Student: What chemical problem does this site pose for a binder?

Tutor: The target is an integrase DNA-binding domain-containing protein from Psychrobacter, possibly just one domain of it. The site spans strands, a loop and a helix, and mixes aromatic and aliphatic side chains with polar and charged ones. A binder has to cover the greasy parts while giving partners to any polar groups it takes out of water.

Student: Here is the target sequence: MEARKPISSDRSISSHKVDDKEYLVSVKNHPMLYLMVRPNGTKSWVYRYLSPTHLKNKRISLGVYPNVSFARACEIWRDYEELLSRN

And here is the starting design, a 94-residue minibinder: HERERERDRARDRRDQRRIERFFDRIRRALGVTDPEDLDYLPNASDLLSILVVARNRARTRGNRAAARLVQRLIDQLLGFLLVFIASVRRRKAQ

Computed backbone of the complex, before any changes:
Amino acid sequence: MEARKPISSDRSISSHKVDDKEYLVSVKNHPMLYLMVRPNGTKSWVYRYLSPTHLKNKRISLGVYPNVSFARACEIWRDYEELLSRN
Amino acid sequence: HERERERDRARDRRDQRRIERFFDRIRRALGVTDPEDLDYLPNASDLLSILVVARNRARTRGNRAAARLVQRLIDQLLGFLLVFIASVRRRKAQ
Repeated sequence: MEARKPISSDRSISSHKVDDKEYLVSVKNHPMLYLMVRPNGTKSWVYRYLSPTHLKNKRISLGVYPNVSFARACEIWRDYEELLSRN
Repeated sequence: HERERERDRARDRRDQRRIERFFDRIRRALGVTDPEDLDYLPNASDLLSILVVARNRARTRGNRAAARLVQRLIDQLLGFLLVFIASVRRRKAQ
């Protein structure tokens, strides 16, 4: 479910404005990668993974935008996908 | 093959216990109070355990490329943990 336009570039990130409640925005062509926008203005990259130990989906932060850029978040996402999908 | 797998499992259990103790020390020292922060340390502990197991397996198999990839992910996760710790400390110092 994507109530907001997926992120497709670094430039598109600025269009996602602060809201009263935190929300997640998907990233185009990067399943399970999201940008979380918090009410205080913080933007964090979130990755969802299936924990083989607990057999359920969990999520973890991959860092804060813009310290972790869009391009870097996608690179980290690819590395995690290569590791976790193979296992 | 079976003795090697038993040694791998024993190492994995030992590493997992070390990781759990490490995160327990952080949790106790940090005193997380914000409900939105409550899941971070348990999830980071789980992910770190998964990564350490993957690194150990890659090393045992001699797959140096896979081991380097996993090590990079471990280092990144620990960096994110340090940022989280610093953030909680700043909020509590207010």

How are changes to it judged?

Tutor: Structures and outcomes alike are computed, with each change's effect inferred from a predicted interface and nothing measured. Each trial is compared with the working design, the best sequence up to that point.

Student: What happens with D46A and L73F?

Tutor: Predicted binding is much weaker. In the starting design, Asp46 on binder helix 2 hydrogen-bonds to the target's Tyr49, Ser51 and His54 and lies against Lys58. Leu73, on helix 3, rests on the target's Asp79, Tyr80 and Leu83. Alanine cannot make those hydrogen bonds, and phenylalanine needs more room. The variant has no reliable predicted placement, and either change could be responsible.

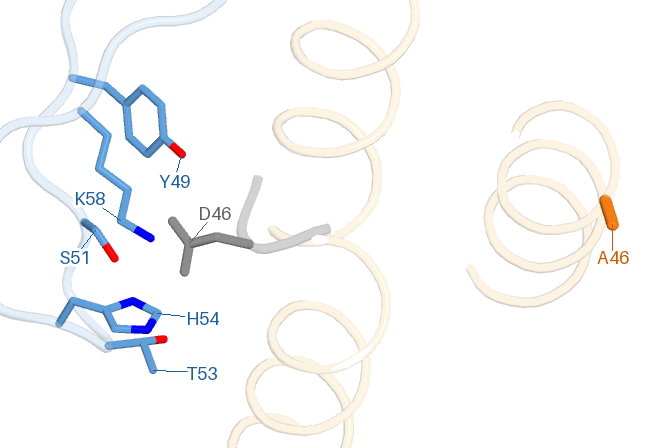
D46A is overlaid on the earlier pose, with the old side chain gray, the new one orange, and target Tyr49, Ser51, His54 and Lys58 blue. Here and below, any dashes link polar atoms that lie close in one sampled model; the text counts only contacts that most of the models share.

Student: And D46T with F80Y?

Tutor: That scores far below the working design. Threonine can hydrogen-bond, but it lacks aspartate's charge and reach. Binder Phe80, on helix 3, touches target Leu62, and tyrosine would bring a hydroxyl toward that nonpolar contact. The new complex is too uncertain to show what either replacement does.

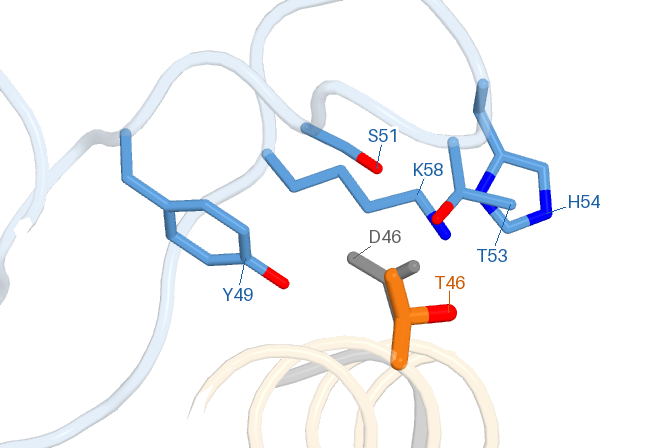
D46T is laid onto the earlier pose beside target Tyr49, Ser51, His54 and Lys58.

Student: What does A44I do alone?

Tutor: It is predicted to be deleterious, though less so than those pairs. Ala44 on binder helix 2 only grazes target Ile60. Isoleucine might seem a way to enlarge that hydrophobic contact, but no dependable arrangement emerges. There may be too little room for a branched side chain.

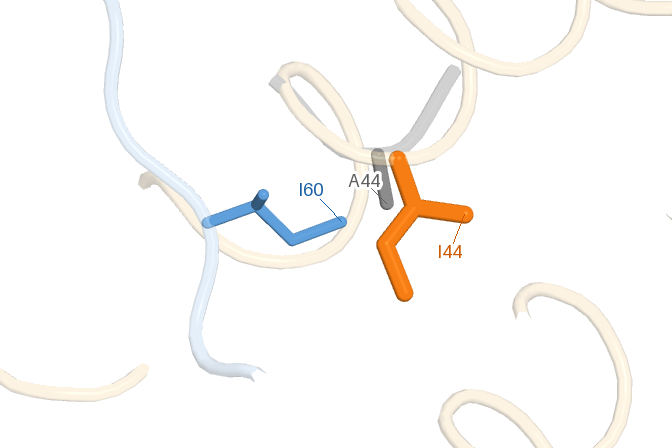
A44I is shown with target Ile60.

Student: How about E36N and L47D?

Tutor: Together they are predicted to impair binding severely, leaving the binder's position unresolved. Both sit on helix 2. Glu36 lies near target Glu22, so removing its charge should ease a repulsion. Leu47, however, nestles against the target's Tyr49, Ile60 and Tyr80. Burying a carboxylate there is the likelier problem, although the trial does not separate the two.

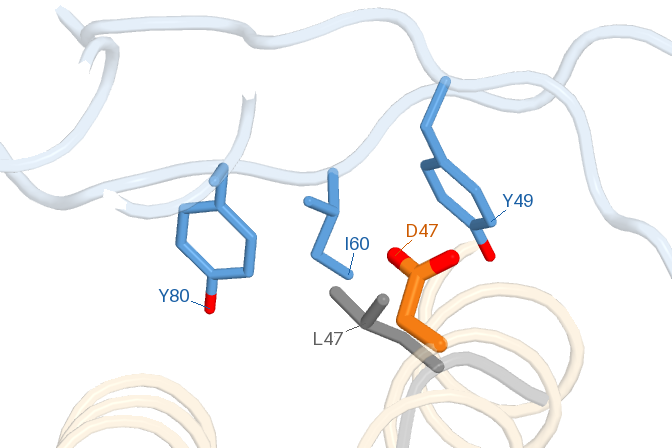
L47D is superimposed on the earlier pose among target Tyr49, Ile60 and Tyr80.

Student: What about D46W by itself?

Tutor: Predicted binding is far weaker, with no credible docking, and here the loss belongs to one position. Tryptophan cannot reproduce the carboxylate's hydrogen bonds to target Tyr49, Ser51 and His54. Its bulk may add to the trouble, but the missing carboxylate is what it shares with alanine and threonine.

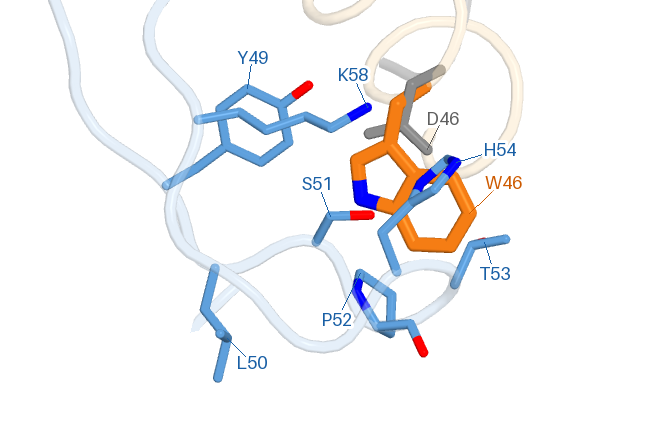
D46W is overlaid on the earlier pose near target Tyr49, Ser51, Pro52, His54 and Lys58.

Student: How do L51M and R72K fare?

Tutor: They score far below the working design, conservative as they look. Leu51 on binder helix 2 leans on target Tyr80, while Arg72 on helix 3 just brushes target Asp79. Methionine is more flexible than leucine, and lysine offers fewer hydrogen bonds than arginine. With no trustworthy new structure, the contacts do not explain so large a drop.

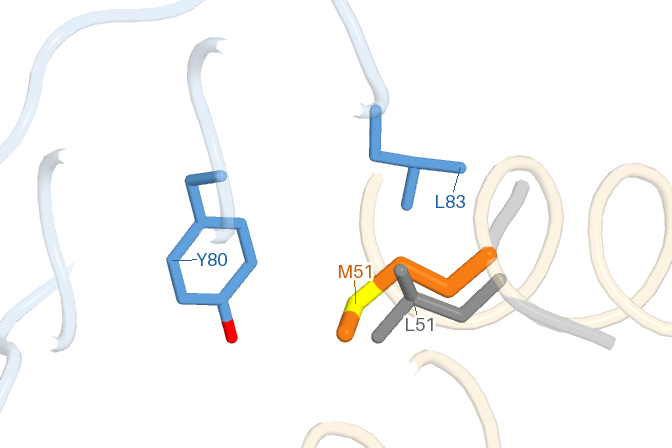
L51M is set on the earlier pose beside target Tyr80 and Leu83.

Student: And D46F with L77M?

Tutor: The pair is predicted to be strongly deleterious, and the binder finds no settled position. Phenylalanine offers no hydrogen bonds to the target's polar groups around Ser51. Leu77 on binder helix 3 has only glancing contact with target Ile60 and Tyr80, so I suspect the lost aspartate more, without being able to clear the methionine.

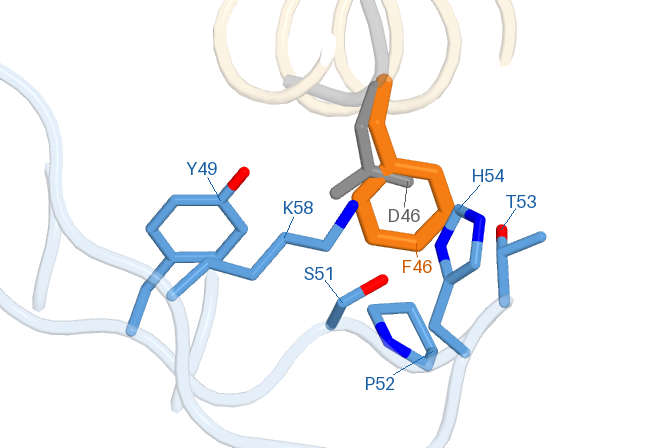
D46F is laid onto the earlier pose near target Tyr49, Ser51, His54 and Lys58.

Student: What comes of A44T and L73F?

Tutor: Predicted binding is much weaker, and the geometry is uncertain. Threonine adds a branch beside target Ile60, as isoleucine does. Phenylalanine puts a rigid ring where leucine fits against Asp79, Tyr80 and Leu83 of the target helix. Crowding is plausible at either place.

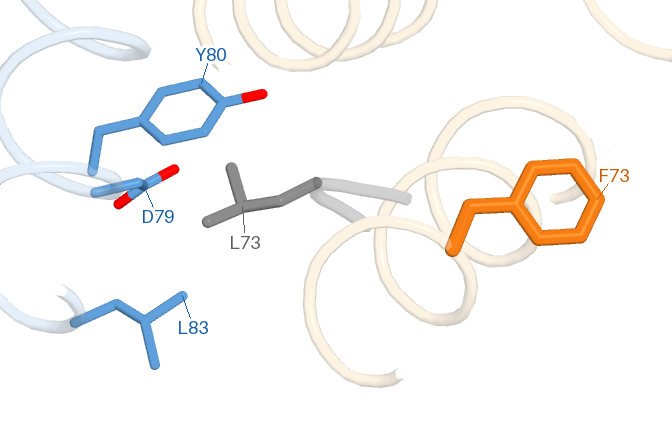
L73F is overlaid on the earlier pose against target Asp79, Tyr80 and Leu83.

Student: What about E36G and F80V?

Tutor: This pair is predicted to improve binding, and both changes enter the working design. Binder Gly36 makes no lasting target contact, and the negative charge near target Glu22 is gone. Binder Val80 touches target Ser61, whereas phenylalanine lies on Leu62. Relief of repulsion, an easier fit against the strand, or both could account for the gain.

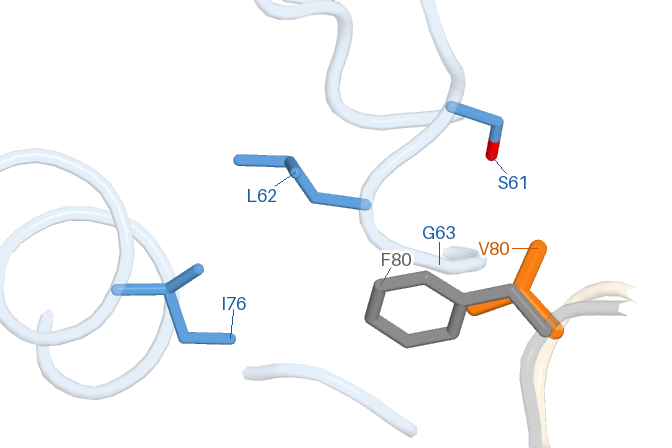
F80V is shown with target Ser61, Leu62, Gly63 and Ile76.

Student: From there, what do D46L and L47I do?

Tutor: They score far below the new working design, with no convincing complex. In that design, binder Asp46 also hydrogen-bonds to target Thr53 and forms a salt bridge with Lys58. Leucine has roughly aspartate's shape but can do neither. Isoleucine at binder position 47 stays hydrophobic, though its shifted branch might fit target Tyr49, Ile60 and Tyr80 less well.

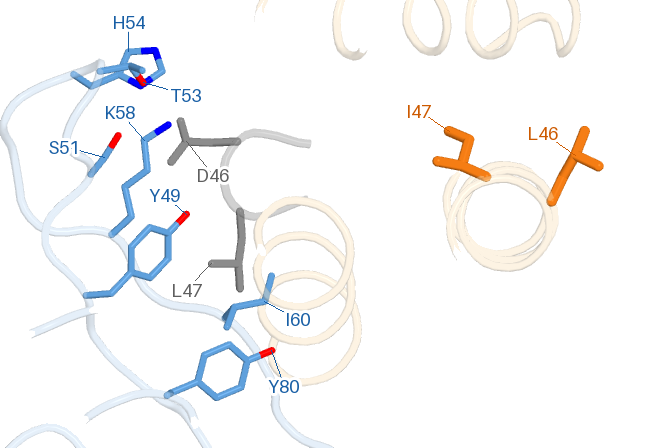
D46L and L47I are placed on the earlier pose among target Tyr49, Ser51, His54, Lys58, Ile60 and Tyr80.

Student: And P42V with A44L?

Tutor: These helix 2 changes are predicted to impair binding greatly. Val42, like the proline, only skims target Lys58. Leu44 does make fuller contact with target Ile60, but binder Tyr40 and Leu77 lose theirs with that residue, and binder Asn43 loses its backbone hydrogen bond to target Tyr49. The larger side chain may gain its contact by displacing its neighbours, although replacing proline could also alter the backbone.

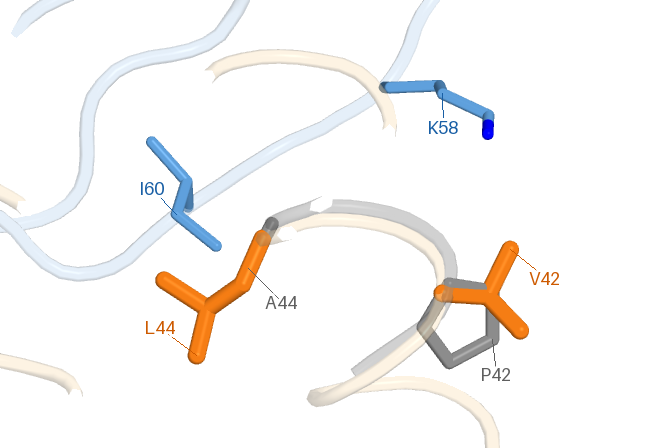
A44L and P42V are shown with target Lys58 and Ile60.

Student: What is the result of D46G and L73Q?

Tutor: Predicted binding is far weaker, and no placement can be trusted. Glycine leaves no side chain to engage the target's Ser51, His54 and Lys58, and it can loosen a helix. Glutamine brings a polar amide to where binder Leu73 covers target Asp79 and Tyr80. Both could contribute.

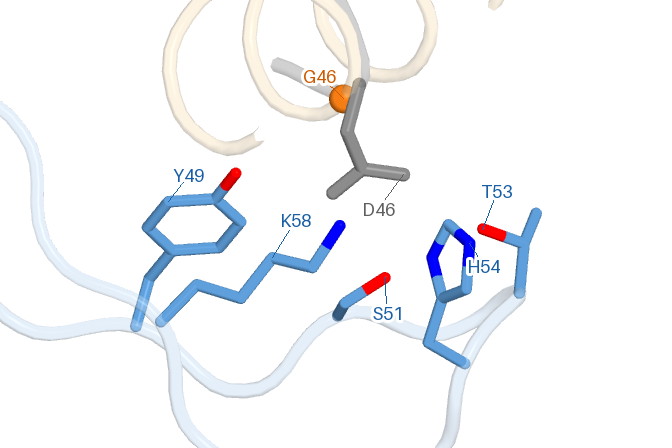
D46G is superimposed on the earlier pose beside target Tyr49, Ser51, Thr53, His54 and Lys58.

Student: How does A66R do?

Tutor: It scores far above the working design and is carried forward. Ala66 on binder helix 3 has no persistent target contact, whereas arginine reaches the backbone of target Leu83 and hydrogen-bonds to it. Carbonyls near the end of a helix often lack partners, which may be why a long, positive donor suits this spot. Binder Leu69 also gains contact with target Glu82, while the salt bridge from binder Asp46 to target Lys58 disappears.

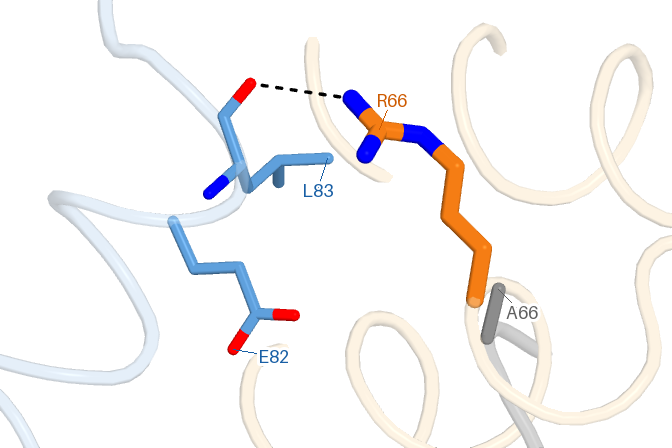
A66R is shown with target Glu82 and Leu83.

Student: What about N43L and L69R?

Tutor: They are predicted to be highly deleterious, with no well-defined binding mode. Asn43 on binder helix 2 lies against target Lys58 and hydrogen-bonds to the backbone of Arg59, a bond that leucine's side chain cannot make. Leu69 on helix 3 rests on target Asp79 and Glu82. Arginine looks complementary to those acids, but any benefit is absent or outweighed in this pair.

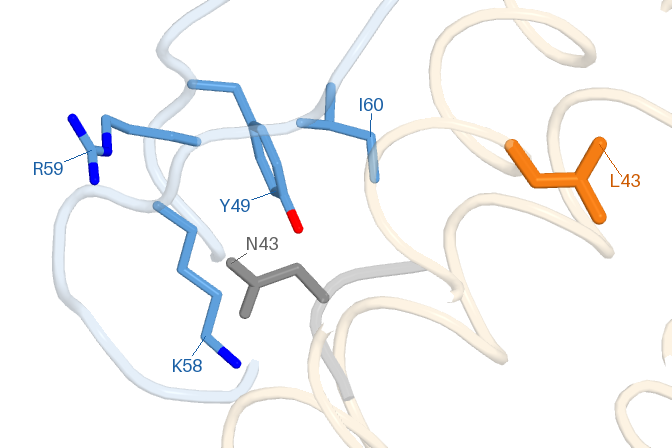
N43L is overlaid on the earlier pose near target Tyr49, Lys58, Arg59 and Ile60.

Student: And A44R alone?

Tutor: Predicted binding is much weaker, and the binder cannot be placed with confidence. A long, charged side chain replaces a methyl group beside the target's hydrophobic Ile60. Isoleucine, threonine, leucine and arginine differ chemically but are all larger than alanine, so limited space is the simplest shared explanation.

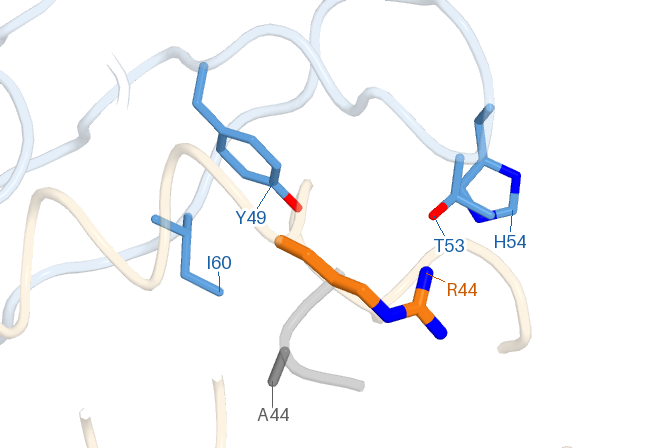
A44R is laid onto the earlier pose with target Tyr49, Thr53, His54 and Ile60.

Student: What happens with D39E and V70A?

Tutor: The pair is predicted to be beneficial, and both changes are kept. Asp39 on binder helix 2 has no stable partner, but glutamate, one carbon longer, forms a salt bridge with target Arg59. On helix 3, Ala70 keeps valine's contact with target Leu83. Binder Leu69 now reaches Leu83 too, while binder Leu77 loses contact with target Ile60. The salt bridge is an appealing explanation, but repacking could matter as well.

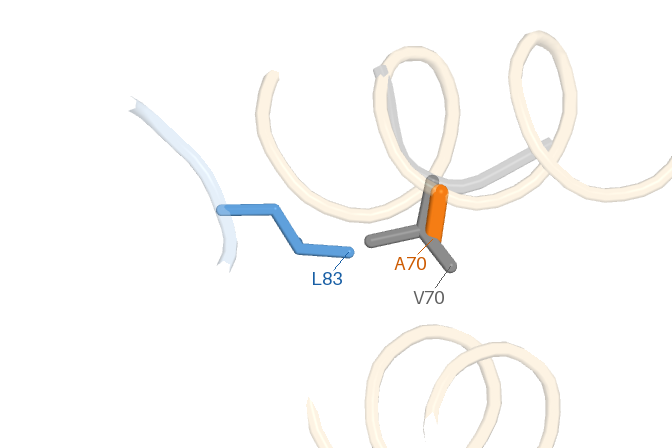
V70A is shown with target Leu83.

Student: How about N43Y and R66I?

Tutor: That variant scores far below the working design and yields no reliable complex. Binder Asn43 hydrogen-bonds to target Lys58 and the Arg59 backbone, and binder Arg66 to the target's Leu83 backbone. Tyrosine is probably too long to stand in for the amide, and isoleucine's side chain has no donor. Their shares of the loss are unknown.

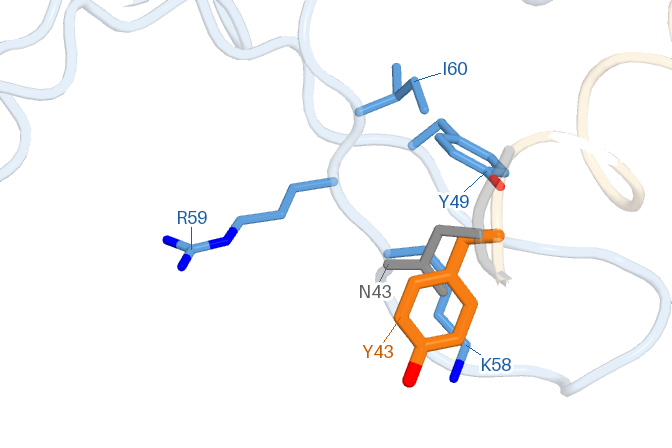
N43Y is shown with target Tyr49, Lys58, Arg59 and Ile60.

Student: And D46S with L73Y?

Tutor: They are predicted to impair binding sharply, leaving the new contacts uncertain. Serine is polar but short and neutral, so it is unlikely to span target Tyr49, Ser51 and His54 as aspartate does. Tyrosine may be too bulky for leucine's place against target Asp79, Tyr80 and Leu83.

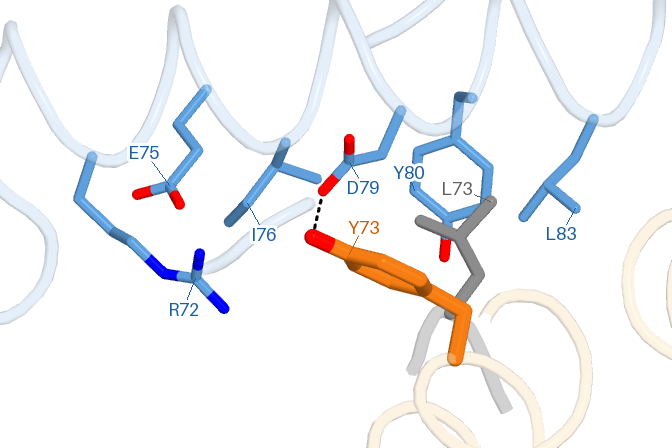
L73Y is shown with target Ile76, Asp79, Tyr80 and Leu83.

Student: Which design comes out best overall?

Tutor: The one carrying E36G, D39E, A66R, V70A and F80V. It scores far above the start, and its interface is predicted with confidence. Its sequence is: HERERERDRARDRRDQRRIERFFDRIRRALGVTDPGDLEYLPNASDLLSILVVARNRARTRGNRARARLAQRLIDQLLGVLLVFIASVRRRKAQ

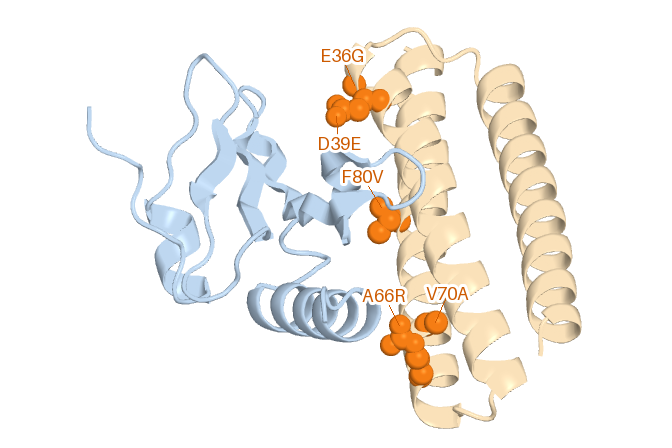
The whole complex is shown with the target pale blue, the binder pale orange, and the side chains that differ from the start as orange spheres.

Student: So what does this target want from a binder?

Tutor: On binder helix 2, the predictions favor compact polar side chains beside a hydrophobic patch. Asp46 bonds to target Tyr49, Ser51 and His54, and Asn43 engages target Lys58 and the Arg59 backbone. The binder's Tyr40, Leu47, Ile50 and Leu51 cover the target's Tyr49, Pro52, Ile60 and Tyr80.

On helix 3, they favor aliphatic Leu69, Ala70 and Leu73 around target Leu83, with Val80 against the strand. Longer polar side chains complete the interface. Binder Arg66 reaches the target's Leu83 backbone, the one gain traced to a single change. Binder Glu39 and Arg72 pair with target Arg59 and Asp79 respectively, and binder Gln76 bonds to the target's Leu62 backbone.

The predictions argue most directly against replacing the binder's Asp46 or enlarging its Ala44. More tentatively, since the evidence comes from paired changes, they disfavor charge at binder position 47, aromatic or polar residues at 73, losing the amide at 43, and an acid facing target Glu22.